# Substitutions in a minibinder against an ASCH domain protein

The target is an ASCH domain-containing protein from unclassified Okeania.

Target sequence: MKDKGKINNSLNLLVDDLRLALKGDAFWENYLEQLNKPCLEPFALHLAVLVEPYLQFILDGQKTVESRFATRRFAPYQRVQKGDIVLLKRSSGAIVGICQVAYVWFYELDPESWQTIKEKFTAAICAQDNKFWEDREKASYATLMRIQNVKPISPVKFVKRDRRGWVVLHENIGQLELDLWK

Starting binder: MSDEEIVQYVKDVLINNFSIDSDFSDVEFKSFDDYYEIEFSNGVVAMVDKEDGYMYFDDLYGFSGDIQIDL

A model of the two together, with the target as the first chain:
Amino acid sequence: MKDKGKINNSLNLLVDDLRLALKGDAFWENYLEQLNKPCLEPFALHLAVLVEPYLQFILDGQKTVESRFATRRFAPYQRVQKGDIVLLKRSSGAIVGICQVAYVWFYELDPESWQTIKEKFTAAICAQDNKFWEDREKASYATLMRIQNVKPISPVKFVKRDRRGWVVLHENIGQLELDLWK
Amino acid sequence: MSDEEIVQYVKDVLINNFSIDSDFSDVEFKSFDDYYEIEFSNGVVAMVDKEDGYMYFDDLYGFSGDIQIDL
């Protein structure tokens, strides 16, 4: 029951489907193989739910930073790191893309950090519409993630019960687990 | 509290506490064993715990939050 680093049956089915959808992509085939193995540089698998137009902006390469705002320290805040895999799922739809986190910024939001985020990231997150900012003015925490190695894929179904827009699906074996085995 | 009353309470919370000012006109309401799930036409989803009134919401545009409400 407490086997950290092991992927459950439904997640194994997802990973198998992803491998099929990514067949022929040497980078992603290799990266997905590492999910079940001890790693010197551990990484996690995330599911991000997105709506248009932002999903297509990521797939097209226009949106190079994904942003998440929350009133609490919800994932991905302090739960995501460089090297993590992010699956890109349509709201009420299938997974249609995969990407890798290249860099992460975490902010506790106040007037100074809001100004910094707007100045630094508006173009990269494709948030030129002022309503974007107005709708999340009550947030206290932000996670901004530069993404890379974006790959559109043939749709892969994944059914999840919870309606959260970000889910940490798996955290592979970290440094502590490796140390315990040695 | 009726389904309609729960929906209106959640709508008011989203507007007043979280400044989500958009179209809440169409509603899908589901009652599971341990929580209510409400999805609005603007894409916002809320889940309300039946026992203690804990509410989680996600606007699916990258903003999420929670609040304790009184059912």
């Amino acid at each position: 029951m407490k086997d950290k680093g092991k992927i459950n049956n439904s997640l194994n089915l997802l990973v198998d489907d992803l491998r099929l959808a990514l067949k022929g992509d040497a980078f992603w085939e290799n990266y997905l193989e590492q999910l079940n193995k001890p790693c010197l540089e551990p990484f996690a698998l995330h599911l991000a739910v997105l709506v248009e137009p932002y999903l297509q902006f990521i797939l097209d390469g226009q949106k190079t930073v994904e942003s998440r705002f929350a009133t609490r320290r919800f994932a991905p805040y302090q739960r995501v790191q460089k090297g993590d895999i992010v699956l890109l799922k349509r709201s009420s739809g299938a997974i249609v893309g995969i990407c890798q986190v290249a860099y992460v910024w975490f902010y506790e939001l106040d007037p100074e950090s809001w100004q910094t985020i707007k100045e630094k990231f508006t173009a990269a997150i494709c948030a030129q519409d002022n309503k974007f900012w107005e709708d999340r003015e009550k947030a206290s925490y932000a996670t901004l993630m530069r993404i890379q190695n974006v790959k559109p894929i043939s749709p892969v179904k994944f059914v999840k019960r919870d309606r959260r827009g970000w889910v940490v699906l798996h955290e592979n074996i970290g440094q502590l687990e490796l140390d315990l085995w040695k | 509290m009726s389904d309609e009353e729960i929906v209106q309470y959640v709508k008011d919370v989203l507007i007043n506490n979280f400044s989500i000012d958009s179209d809440f006109s169409d509603v899908e309401f589901k009652s599971f064993d341990d929580y209510y799930e409400i999805e609005f036409s603007n894409g916002v989803v809320a889940m309300v715990d039946k026992e203690d009134g804990y509410m989680y919401f996600d606007d699916l545009y990258g903003f999420s939050g929670d609040i304790q409400i009184d059912l």

All structures and binding outcomes described here are computed, and none has been checked by experiment.

## F63I

Can isoleucine stand in for the binder's loop residue Phe63? F63I is predicted to impair binding severely. The phenylalanine nestles among the target's Phe69, Ala70, Thr71, Asp135, Arg136, Lys138 and Ala139, whereas isoleucine reaches only Ala70, Lys138 and Ala139. A smaller, branched side chain probably cannot fill the ring's space. The starting binder remains the incumbent, the best design so far.

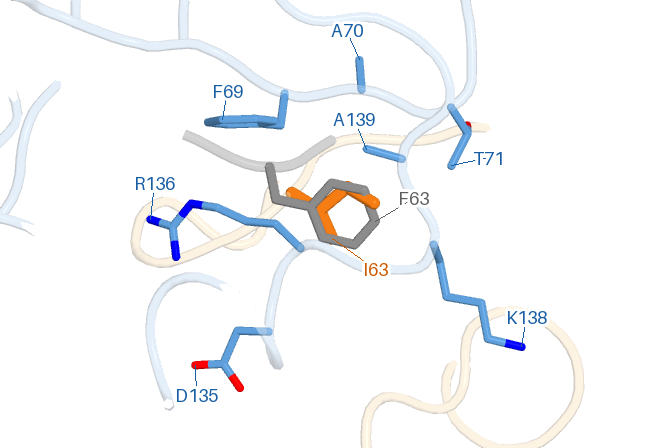
F63I, with the old side chain in gray, the new one in orange, and target residues including Phe69, Ala70 and Lys138 in blue. These views use one predicted model apiece and draw its polar contacts as dashes; the text counts only contacts that most of the models share.

## Y54I and Y61S

What happens when the binder gives up two tyrosines through Y54I and Y61S? Predicted binding is about the same, so the incumbent stays. Binder strand residue 54 loses only a glancing contact with target Phe74. In the loop, Ser61 gives up the tyrosine's contact with target Val51 but still bonds to target Arg136 through its backbone, which may soften the change.

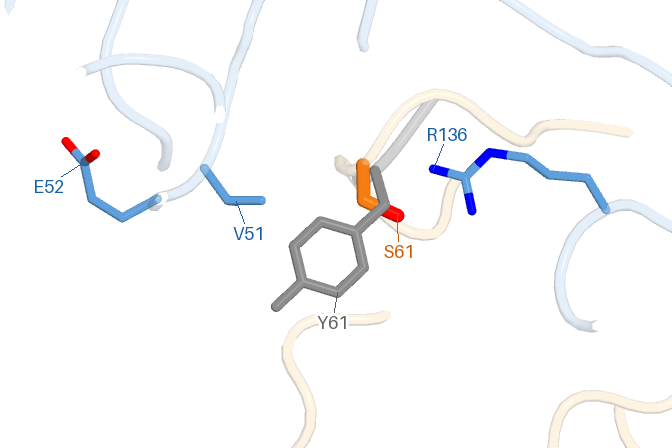
Y61S beside target Val51, Glu52 and Arg136.

## F18Q and D66Q

How does the binder fare with F18Q in its first helix and D66Q in its last strand? The pair is expected to hurt badly and is dropped. Gln18 only grazes target Thr71, where Phe18 sat snugly. Gln66 still meets target Thr71 and Phe74 but, being neutral, loses the salt bridge to target Arg72. Either loss could be responsible.

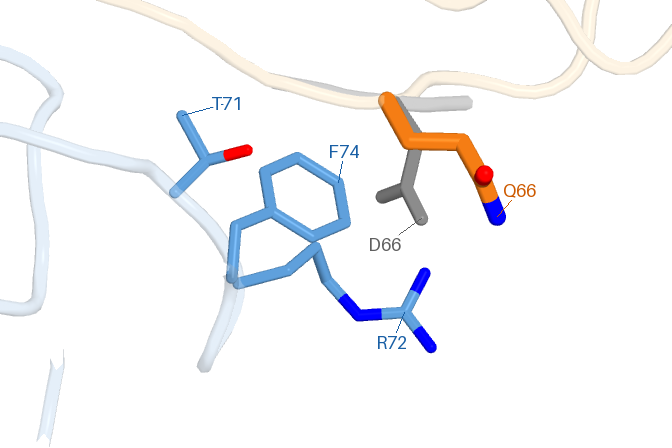
D66Q with target Thr71, Arg72 and Phe74.

## D21K and L60Q

What do the loop substitutions D21K and L60Q do? Together they are predicted to improve binding, and this design becomes the incumbent.

Leu60 rested against target Val51, while Gln60 hydrogen-bonds to target Ser91 and the backbone of target Arg163. Position 21 loses a backbone bond to target Lys131, which now bonds to binder Ser22, and binder Tyr61 gains contacts with target Asp135 and Arg136. Glutamine's amide may suit its polar neighbors, but neither substitution can take the credit alone.

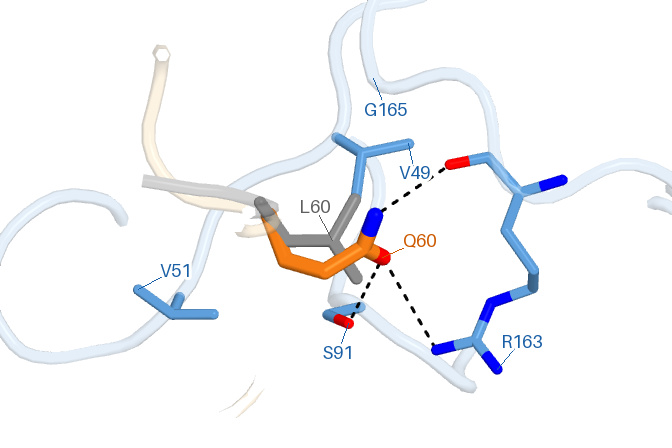
L60Q among target residues including Val51, Ser91 and Arg163.

## K21L and F63I

What if K21L accompanies F63I in the binder's loops? Predicted binding is sharply reduced, and neither is kept. Lys21 only brushed target Glu137, and leucine finds no lasting partner. Ile63 loses the ring's contacts with target Phe69, Ala70 and Asp135. Given its earlier effect alone, F63I is the likelier cause.

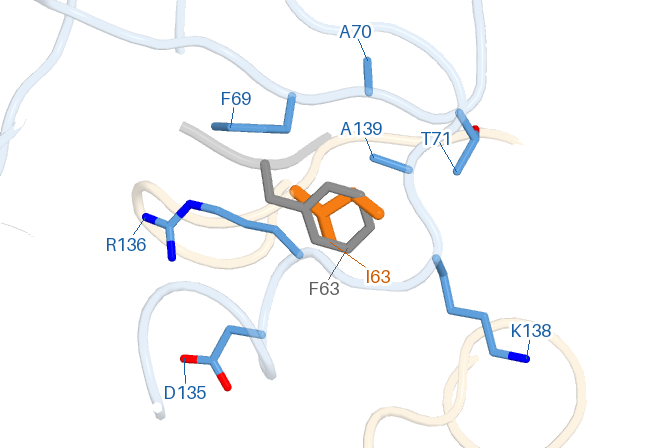
F63I amid target residues including Thr71, Arg136 and Ala139.

## F32H

Does the binder's loop respond to the more polar ring of F32H? Predicted binding is essentially unchanged, and the incumbent keeps Phe32. Neither ring holds a steady contact with the target, which probably explains the indifference.

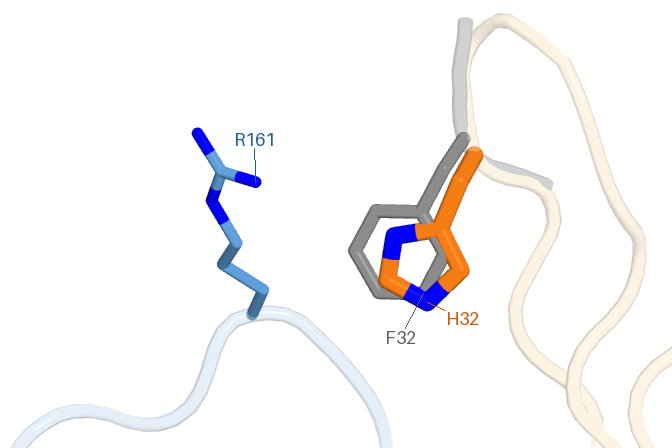
F32H with target Arg161.

## D58S

Can serine replace aspartate in the binder's fourth strand? D58S is expected to hurt binding and is set aside. Asp58 hydrogen-bonds to the backbone of target Gly165, whereas serine only skims that residue and target Arg163. A carboxylate is a good acceptor for a backbone NH, and serine may be too short to take over.

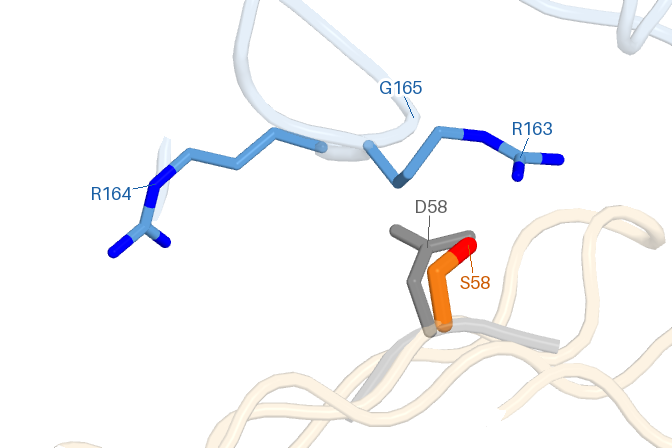
D58S next to target Arg163, Arg164 and Gly165.

## E37R and Y56K

What comes of adding positive charge to the binder's strands with E37R and Y56K? The combination is predicted to impair binding greatly, so the incumbent stands. Glu37 formed a salt bridge with target Arg163, and Arg37 puts a like charge there instead. Lys56 loses the tyrosine's contacts with target Phe74 and Arg164. Repulsion and lost packing are both plausible causes, and this design cannot separate them.

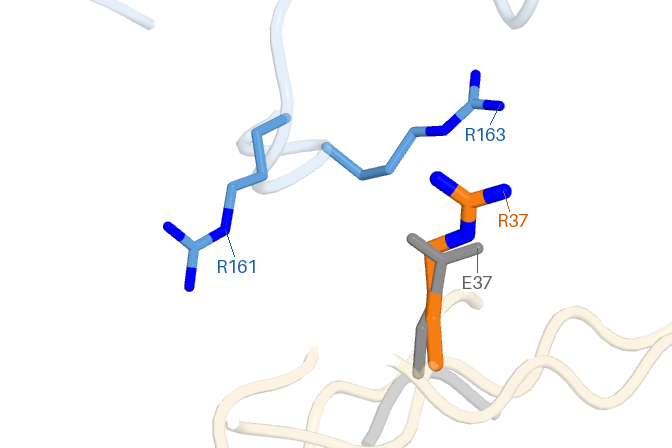
E37R with target Arg161 and Arg163.

## K21N and F32W

Do K21N and F32W, both in binder loops, make a difference? They are expected neither to help nor to hurt appreciably, and are not carried forward. Asn21 gives up a faint touch on target Glu137, and even the bulky Trp32 makes no lasting contact. Both side chains appear peripheral.

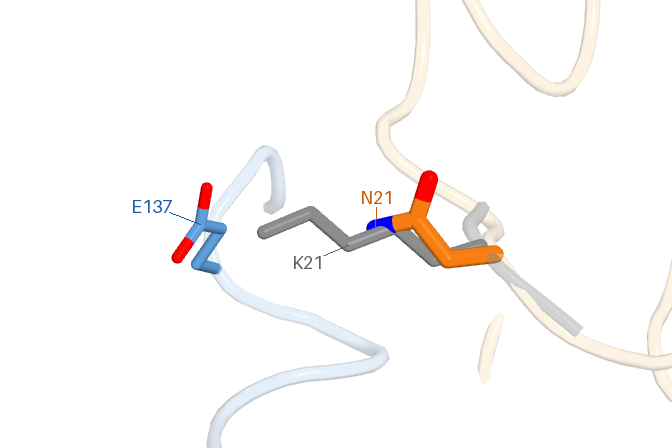
K21N with target Glu137.

## N17F and D66E

How about N17F in the binder's first helix with D66E in its last strand? Predicted binding is reduced, and the pair is discarded. Residue 17 only grazes target Lys138 in either form, while Glu66 keeps the salt bridge to target Arg72. These local contacts do not explain the decline. Losses elsewhere may contribute, as binder Gln60 loses its bond to the backbone of target Arg163 and binder Tyr61 its bond to target Asp135.

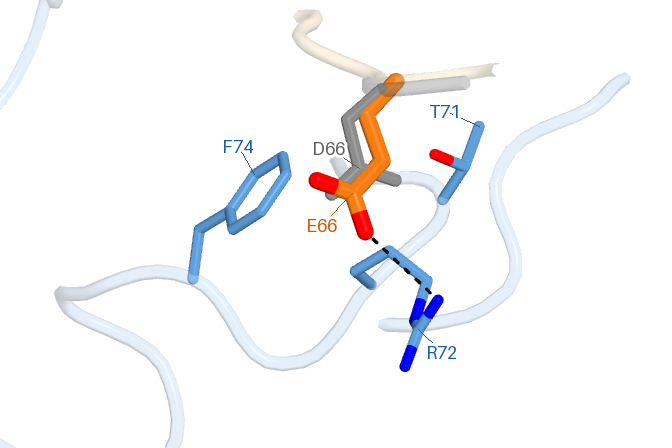
D66E alongside target Thr71, Arg72 and Phe74.

## Y61R

What does arginine do at binder loop position 61? Y61R is expected to help binding, and it joins D21K and L60Q in the incumbent.

Tyr61 lay against target Val51 and Arg136 and hydrogen-bonded to target Asp135. Arg61 leans on the target's Tyr54 instead, keeping its own backbone bond to Arg136. Arginine often sits well against aromatic rings, which may account for the gain. It also brings a positive charge near target Arg136, however, so the contacts give only a partial explanation.

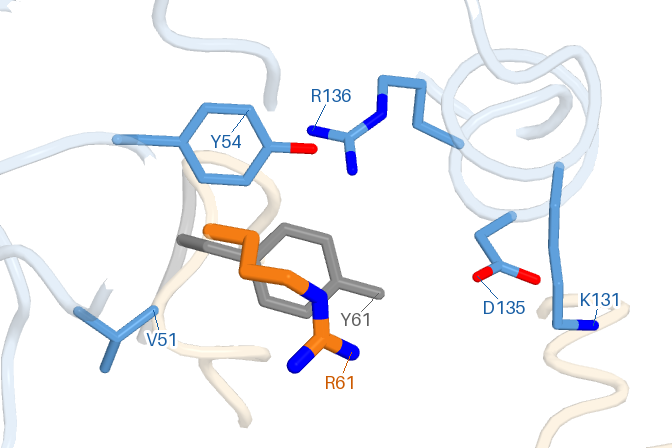
Y61R among target residues including Val51, Tyr54 and Arg136.

## Y56F

Does the hydroxyl of binder strand residue Tyr56 matter? With Y56F, predicted binding holds about level, and the incumbent keeps its tyrosine. Phenylalanine lies against target Phe74 and Arg164 just as tyrosine does, suggesting that the ring is the useful part.

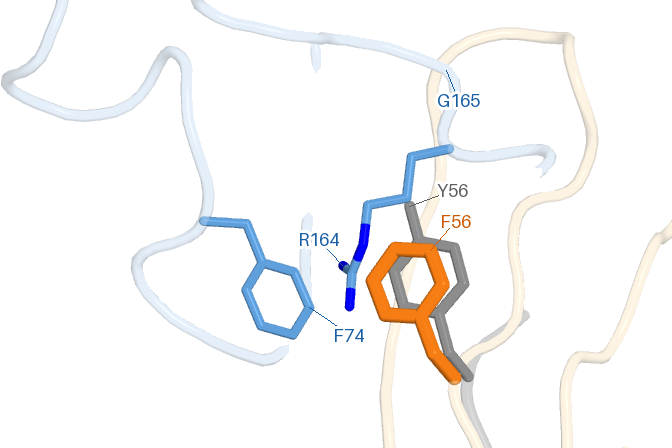
Y56F beside target Phe74, Arg164 and Gly165.

## F63Q

Can a polar side chain serve at binder loop position 63? F63Q is predicted to impair binding heavily and is dropped. Glutamine bonds to the backbone of target Asp135 and touches target Arg136, but loses the ring's other contacts. The new hydrogen bond apparently cannot repay so much lost packing.

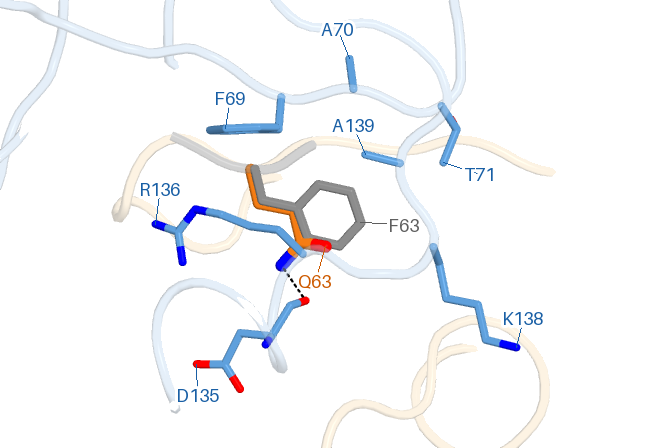
F63Q with target residues including Phe69, Asp135 and Arg136.

## F63I alongside Arg61

How does F63I behave now that the binder carries Arg61? Predicted binding is again greatly reduced, so Phe63 stays. Isoleucine retains only target Phe69 and Arg136 as partners. Its contacts differ in each background but never match the ring's reach, suggesting that this site needs shape as well as hydrophobicity.

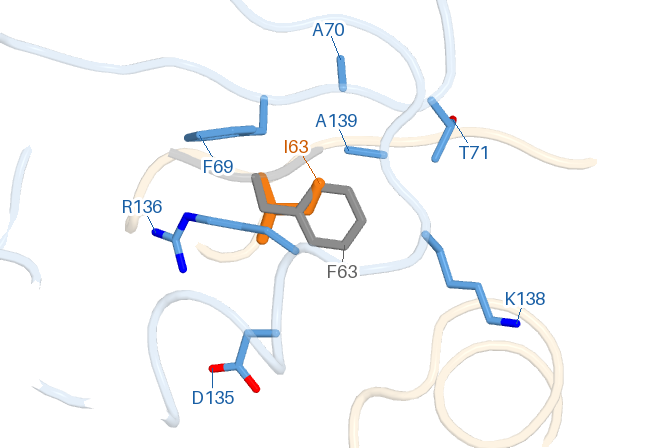
F63I near target residues including Phe69, Thr71 and Arg136.

## E37D and M47Q

What follows from the binder strand substitutions E37D and M47Q? Predicted binding is little changed, and neither is adopted. The shorter Asp37 no longer lies along target Arg163 but preserves the salt bridge. Gln47 keeps methionine's contacts with target Asp162 and Arg163 and adds bonds to the target backbone at Arg161 and Arg163. Binder Tyr35 and Gln60 lose their bonds to those same arginines, so gains and losses may cancel.

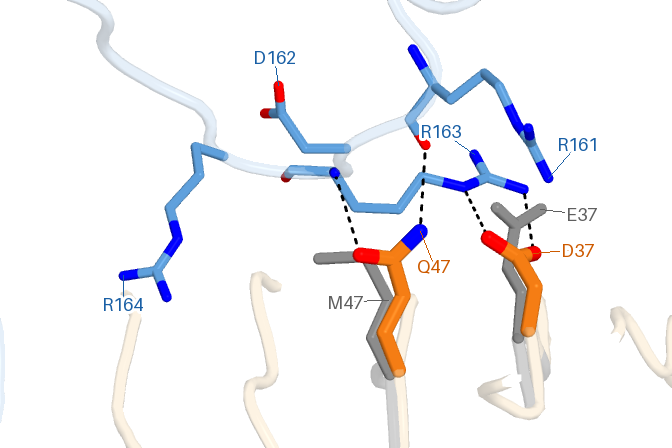
M47Q and E37D with target Arg161, Asp162, Arg163 and Arg164.

## V27A

Does trimming a side chain in the binder's first strand have an effect? V27A leaves predicted binding about where it was, and the incumbent is retained. Neither valine nor alanine engages the target steadily, consistent with a position outside the interface.

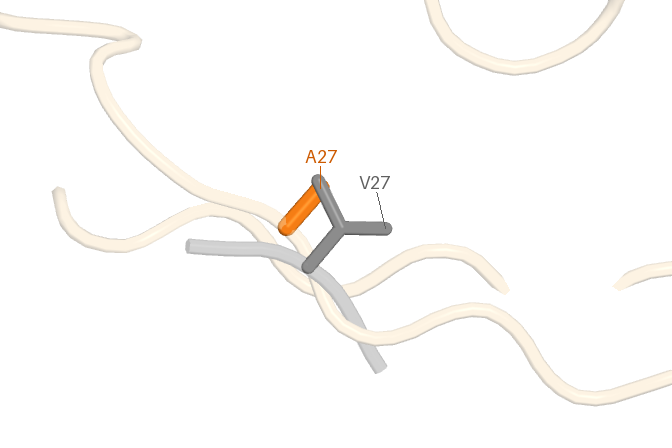
V27A, with no target residue close enough to draw.

## The resulting binder: D21K, L60Q and Y61R

The best design overall carries D21K, L60Q and Y61R. Its predicted binding is greatly improved over the start, and its interface is modeled with confidence.

Final binder: MSDEEIVQYVKDVLINNFSIKSDFSDVEFKSFDDYYEIEFSNGVVAMVDKEDGYMYFDDQRGFSGDIQIDL

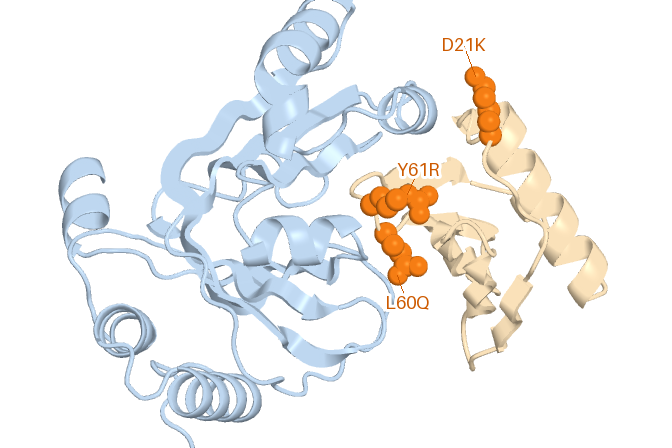
The final complex, with the target in pale blue, the binder in pale orange, and the side chains changed by D21K, L60Q and Y61R as orange spheres.

## What this target wants from a binder

The predictions favor phenylalanine at binder position 63, between the target's Phe69–Thr71 and Asp135–Ala139 segments. On either side, binder Gly62 and Ser64 pair with the target's backbone. An aromatic ring also appears to suit position 56, against target Phe74 and Arg164, with or without a hydroxyl.

Around this core, the favored designs meet the target's arginines with acids: binder Glu37 and Glu39 face Arg163, Asp59 faces Arg136, and Asp66 faces Arg72. Binder Asp58 holds the backbone of target Gly165. The models also prefer arginine to tyrosine at position 61. They support Gln60, Phe18 and Asp66 too, though these binder positions changed only in paired substitutions.

The changes to avoid, by these predictions, are replacing binder Phe63 with isoleucine or glutamine, shortening Asp58 to serine, and putting positive charges at 37 and 56 together. Binder positions 27 and 32, and probably 21, appear tolerant of the side chains tried.